Biochemist: The target is a thioesterase domain-containing protein from Hydrocarboniphaga effusa, possibly just one domain of it, and the binder is a nanobody.

Target sequence: MQPHPIGTTLSVEALDAIIATSPFNVWLGQQVQSIGDDGIVVRVRWREEFVGAAATGHAHGGIFAALVNSCGCYAVAAKLGRTVPTVDLRCDFHRPGKPGDLLVAAHVVKLGRTLANVDVMIRDERGQHLASGRAVYLTQP

Starting nanobody: DVQLQESGGGLVQAGGSLRLSCAASGSINSIYQIGWWRQAPGKEREFVARIDKFGGIRLADSVKGRFTISIDSAENTLALQMNRLKPEDTAVYYCFAARGGLYWGQGTQVTVSS

This is the structural model for those sequences.
Amino acid sequence: MQPHPIGTTLSVEALDAIIATSPFNVWLGQQVQSIGDDGIVVRVRWREEFVGAAATGHAHGGIFAALVNSCGCYAVAAKLGRTVPTVDLRCDFHRPGKPGDLLVAAHVVKLGRTLANVDVMIRDERGQHLASGRAVYLTQP
Amino acid sequence: DVQLQESGGGLVQAGGSLRLSCAASGSINSIYQIGWWRQAPGKEREFVARIDKFGGIRLADSVKGRFTISIDSAENTLALQMNRLKPEDTAVYYCFAARGGLYWGQGTQVTVSS
């Protein structure tokens, strides 16, 4: 059995270690900024591979959807000490993502025995609301 | 799977130094995060230090300026140099690695006497 410091809310360092187990999420460049009672804030450093439209330099919408999924999952993991599979997600795009770091806030709306519901908001460094989403995760082991 | 084996623990007087080593199976360069956590009797395991695949280092505030973490790629080992040790550093020190999962060593005891 692998020892792991698990409680009702993981430390930033414990969640950072869980993120480090996933090659895709390491590639996304997620840096946990804070963990609260029912949510997390993650900073995402901009990278050129995020560009979807070369003419504008704007981020591909798929990056926002990936962050809704990933950060939503890690908000649940911060409470459970393990990651959970995604059942579905929705992502609404409000403004173009221009080069610059992203701030992703994921809030656990409900954590049940079978399902968890998470709301996710993505902002730029200026506080502009770029995308919002909701994700559902399977919490049954 | 990553197998980890710590060494270098022991008894040391306050103010002294100790160097922990952790041998990893497979290439240490393939590990996304490798580091150290510790657990004192009656306390929860707490973070000490880690180094990521890109060379980024993070140290717990309680050990900054006293502990140094490093990787020896030629020996395929992780090291923790612990200086100016205090009795509150007494704990079992665990090497950990993140690659597809979380992996832990068996732990090595560090005891700092006053």

Where is the site?

Structural biologist: Near the target's N-terminus, mainly on a helical stretch that presents acidic E13 and D16, small A14, A17, A20 and T21, and nonpolar P23 and V26. Numbering is sequential along each chain, so nanobody positions follow no antibody scheme. All structures and binding effects here are computed, not measured.

Biochemist: What does the substitution G101Q, in the nanobody's CDR3, do?

Structural biologist: Predicted affinity rises, and this design becomes the template. Glutamine only grazes the target's T21, just as glycine did, so the contacts don't explain the gain. Replacing a flexible glycine may steady the loop.

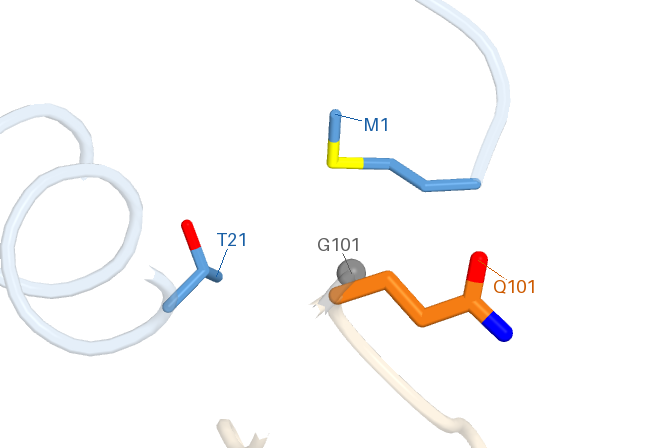
G101Q near target M1 and T21, with the old side chain in gray, the new one in orange and target residues in blue. Here and below, any dashes link polar atoms that lie close in one sampled model; the discussion ignores those that don't recur across predictions.

Biochemist: And R58K, in CDR2?

Structural biologist: Predicted affinity is essentially unchanged, so the template keeps arginine. Both side chains lie against the target's E13 and form a salt bridge with it. Either long, positively charged residue appears able to serve this glutamate.

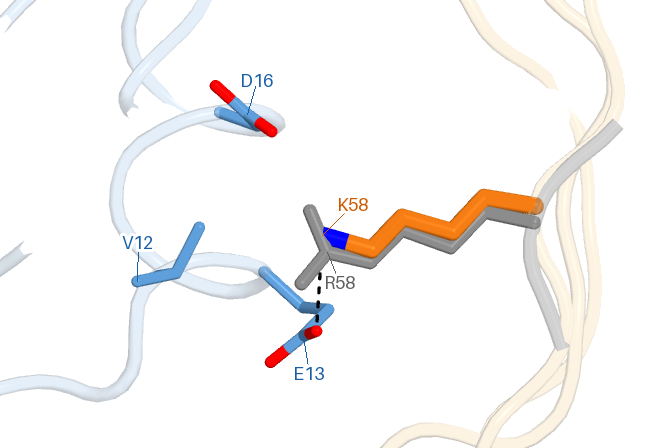
R58K with target V12, E13 and D16.

Biochemist: What about R99N, in CDR3?

Structural biologist: It is predicted to weaken binding. Arginine brushes the target's T21, whereas asparagine makes no lasting contact. Elsewhere, the nanobody's W104 gains contact with target M1, but its R58 loses the salt bridge to target E13. That indirect loss may be the cost, and R99 stays.

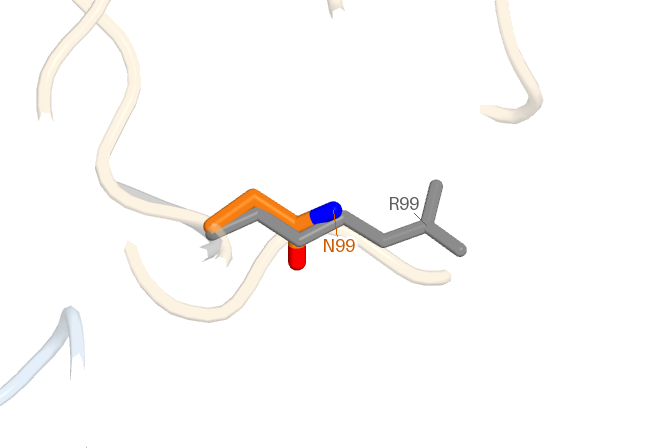
R99N, with no target residue close enough to be drawn.

Biochemist: How does Y32H+F54V+R58L, spanning CDR1 and CDR2, fare?

Structural biologist: This design is expected to be a much weaker binder, and it has no reliable modelled pose. In the template, Y32 rests on the target's A20, P23 and V26, F54 also meets V26, and R58 pairs with E13. The substitutions shrink two aromatic side chains and remove a charge, but their effects can't be separated.

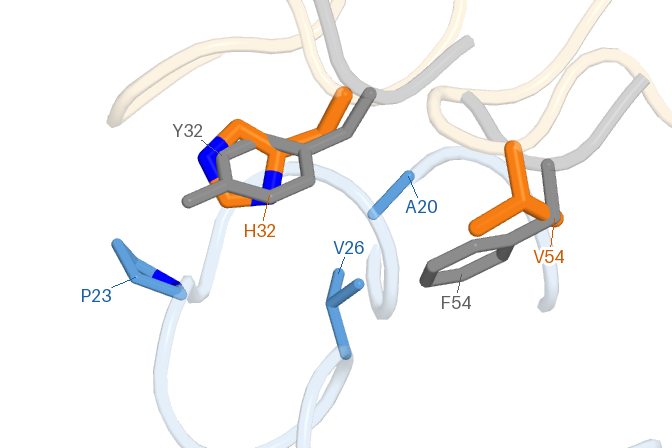
Y32H and F54V from this design, with target A20, P23 and V26.

Biochemist: And Y32D+Q33R+R99Y, in CDR1 and CDR3?

Structural biologist: Predicted affinity falls sharply, and the nanobody's placement becomes uncertain. Aspartate puts a charge where Y32 covers a nonpolar patch. Arginine replaces Q33, which hydrogen-bonds to the target's D16 and sits against A17 and A20, while tyrosine replaces the peripheral R99. Burying a charge or crowding those alanines could hurt, though no single substitution can be blamed.

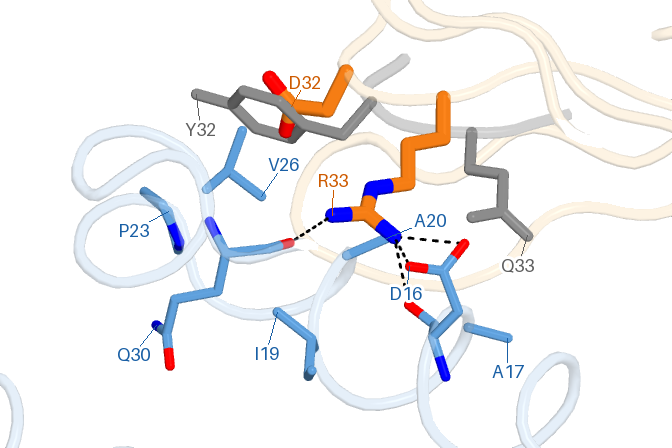
Q33R and Y32D amid target residues including D16, A17, A20, P23 and V26.

Biochemist: What happens with F54Q, in CDR2?

Structural biologist: It is predicted to leave binding about the same, and the template stands. Phenylalanine leans on the target's V26, while glutamine has no persistent partner. That hydrophobic contact therefore seems to contribute little: a residue can touch the target without being needed.

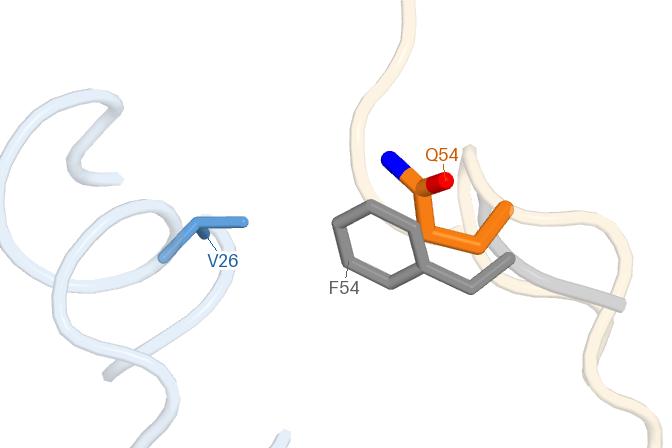
F54Q beside target V26.

Biochemist: What does A98T do in CDR3?

Structural biologist: It is predicted to weaken binding greatly. Alanine's methyl group nestles against the target's A20 and T21, and with threonine no dependable pose emerges. My inference is that the fit is too close for a larger, branched side chain carrying a hydroxyl.

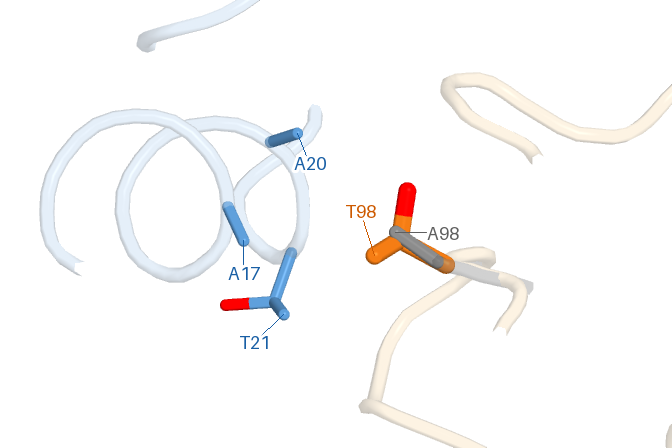
A98T with target A17, A20 and T21.

Biochemist: Suppose CDR3 takes F96Y+R99W+L102D.

Structural biologist: That gives a far weaker binder by prediction, with no trustworthy arrangement of the complex. In the template, F96 skims the target's A17, R99 skims T21, and L102 presses against both. Trading leucine for a carboxylate there looks unfavorable, but the added hydroxyl at 96 and the bulky ring at 99 could also contribute.

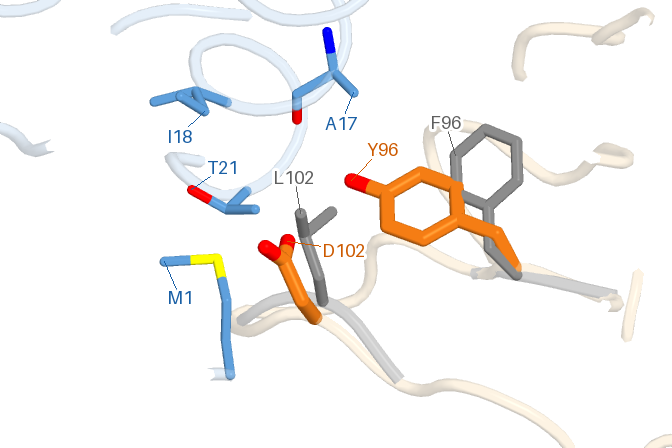
L102D and F96Y laid onto the template's pose, with target M1, A17, I18 and T21.

Biochemist: And L102T by itself?

Structural biologist: Predicted affinity drops steeply. Leucine covers the target's A17 and T21, whereas the threonine design can't be placed with confidence. Threonine is shorter and more polar, so it probably fails to supply the hydrophobic bulk these small residues leave room for. Here one uncharged substitution at 102 is enough for a large loss.

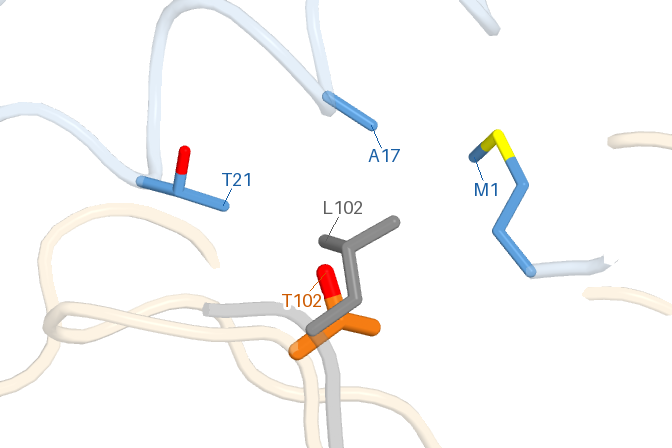
L102T with target M1, A17 and T21.

Biochemist: How about Y32M, in CDR1?

Structural biologist: The design is expected to be a weaker binder, so tyrosine stays. Methionine reaches the same target residues, A20, P23 and V26, which means the contact partners alone don't account for the difference. A flat, rigid ring may cover this patch better than a flexible chain, particularly against proline.

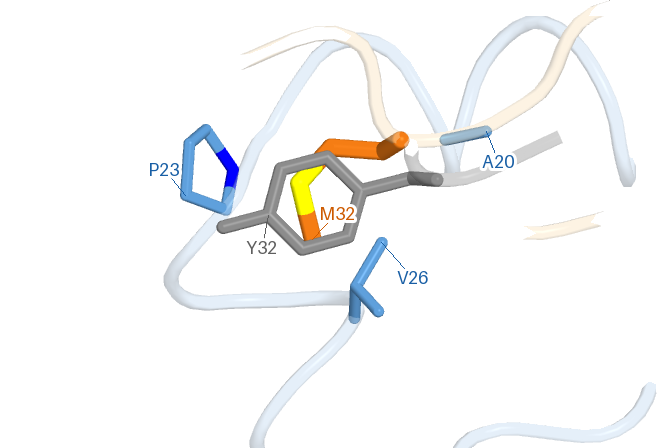
Y32M against target A20, P23 and V26.

Biochemist: What comes of R58E, in CDR2?

Structural biologist: Predicted affinity falls a long way, and no convincing pose remains. The template's arginine forms a salt bridge with the target's E13. Glutamate would remove that attraction and bring two negative charges together, which plausibly explains the size of the loss.

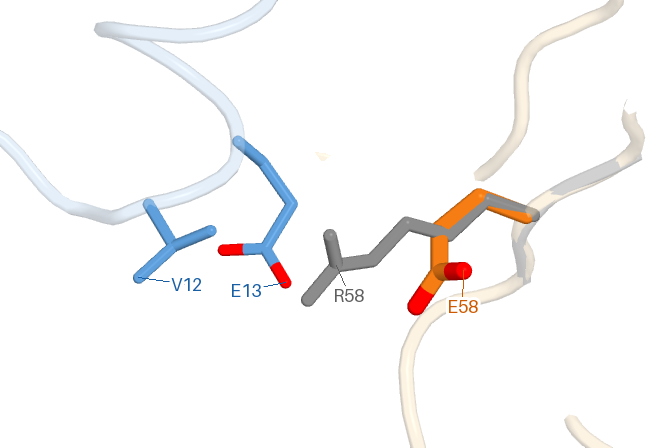
R58E laid onto the template's pose, with target V12 and E13.

Biochemist: And R58T at the same position?

Structural biologist: It is predicted to weaken binding, though less than glutamate does. Short, neutral threonine gives up both the packing and the salt bridge with the target's E13. The series suggests that charge matters here: lysine substitutes for arginine, a neutral threonine costs something, and reversing the charge costs more.

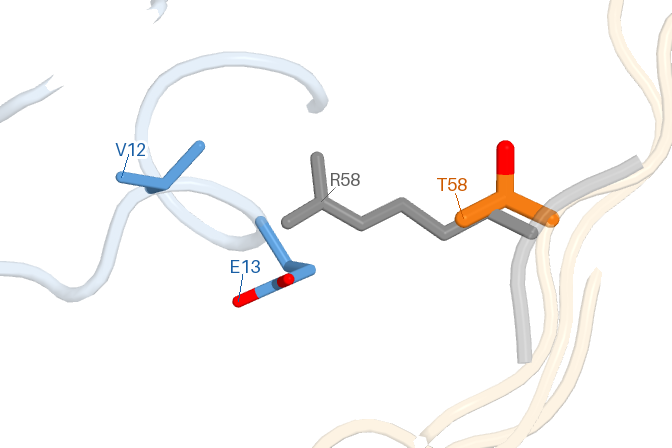
R58T with target V12 and E13.

Biochemist: What about F96L, at the base of CDR3?

Structural biologist: This design is expected to be a stronger binder and becomes the template, carrying G101Q with it. Leucine, like phenylalanine, makes only glancing contact with the target's A17, so there is no new interaction to credit. Perhaps the smaller side chain lets its neighbors settle more comfortably against the helix.

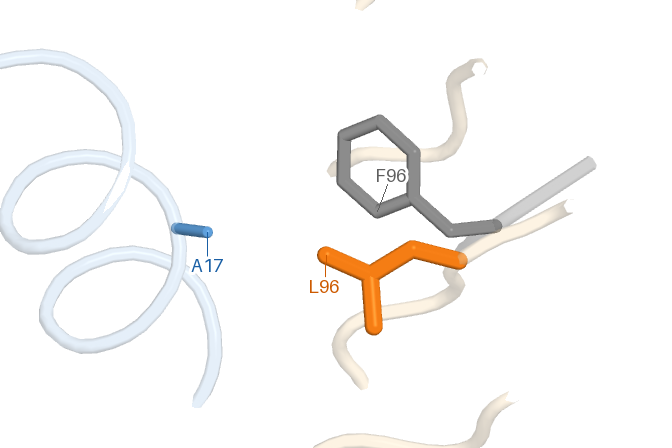
F96L near target A17.

Biochemist: How does L102K, in CDR3, compare with that template?

Structural biologist: Predicted affinity falls heavily, and the binding mode is left unresolved. Lysine has the length that threonine lacks, but it brings a charge to where leucine meets the target's A17 and T21, neither of which can neutralize it. Together, these designs suggest that the position needs both bulk and nonpolar character.

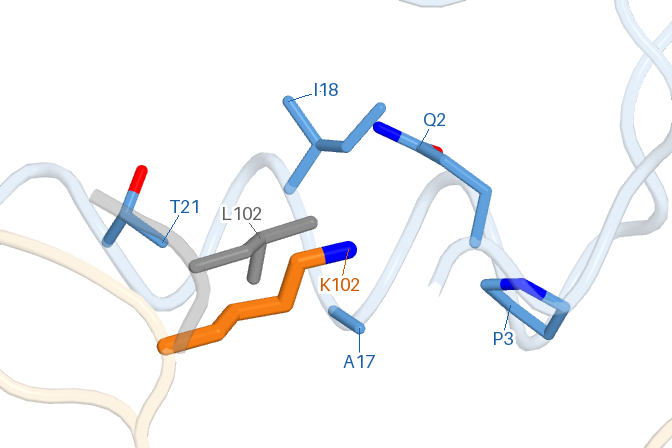
L102K with target Q2, P3, A17, I18 and T21.

Biochemist: And Y32F+F54Y+L102R, across all three CDRs?

Structural biologist: The combination is predicted to weaken binding severely, with no credible pose. Rings remain at 32, which faces the target's A20, P23 and V26 in the template, and at 54, which faces V26. Arginine in place of the leucine on target A17 and T21 is the likeliest cause, given the lysine result, but the aromatic substitutions can't be judged separately.

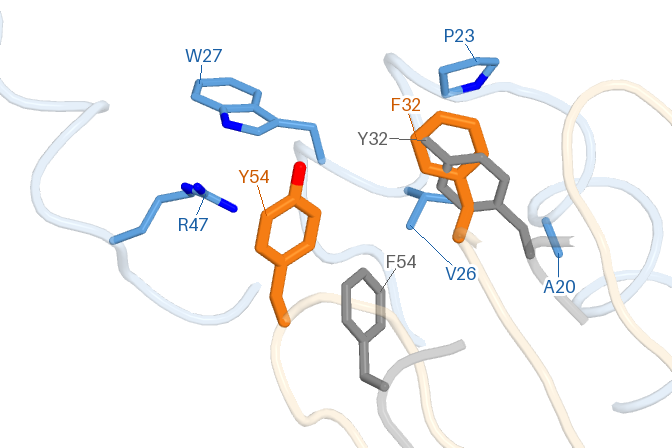
Y32F and F54Y from this design, with target A20, P23, V26, W27 and R47.

Biochemist: What does I31F+R58K+G100L, also one substitution per CDR, do?

Structural biologist: It is predicted to strengthen binding, and all three enter the template. L100 keeps glycine's backbone hydrogen bond to the backbone of target T21 and adds side-chain packing on P23. K58 retains the salt bridge to target E13 and also packs against it, which arginine no longer does in the preceding template. Neither isoleucine nor phenylalanine at 31 engages the target steadily.

Meanwhile, the target's D16 loses its hydrogen bond from the nanobody's Q33 and its salt bridge with R50. The new proline contact is an appealing explanation for the net gain, since R58K alone made little difference earlier, but G100L and I31F are never isolated.

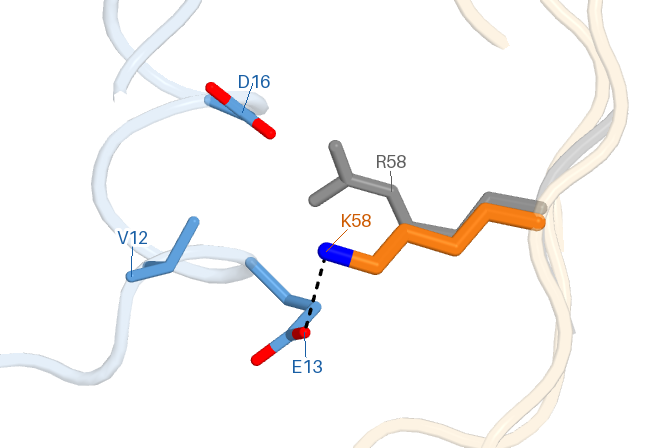
R58K from this design, with target V12, E13 and D16.

Biochemist: Which design is best overall?

Structural biologist: That last one, I31F+R58K+F96L+G100L+G101Q relative to the start. It is expected to be a much stronger binder than the starting nanobody, and its interface is modelled with confidence.

Final nanobody: DVQLQESGGGLVQAGGSLRLSCAASGSINSFYQIGWWRQAPGKEREFVARIDKFGGIKLADSVKGRFTISIDSAENTLALQMNRLKPEDTAVYYCLAARLQLYWGQGTQVTVSS

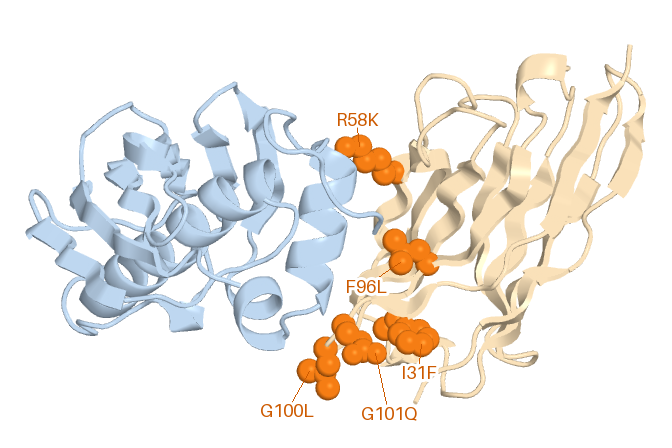
The final complex, with the target in pale blue, the nanobody in pale orange and side chains that differ from the start as orange spheres.

Biochemist: So what does this target want from a binder?

Structural biologist: The predictions favor close, largely nonpolar coverage of its helix, with a positive charge facing its E13. On the nanobody, that means small alanine at 98 against target A20 and T21, leucine at 102 over A17 and T21, tyrosine at 32 across A20, P23 and V26, and lysine or arginine at 58. Framework residues W37 and F47 also lie against target E13, although they are never varied.

In CDR3, the predictions prefer leucine at 96, glutamine at 101 and arginine at 99, despite their slight contact. Leucine at 100 keeps the backbone bond to target T21 and reaches P23, with its benefit seen only in combination. The nanobody's ring at 54 seems dispensable, and the best design manages without the polar bonds to target D16.

The substitutions to avoid, by these predictions, are those that enlarge position 98, make 102 polar or charged, replace the ring at 32 with a flexible chain, or remove the positive charge at 58, above all by reversing it.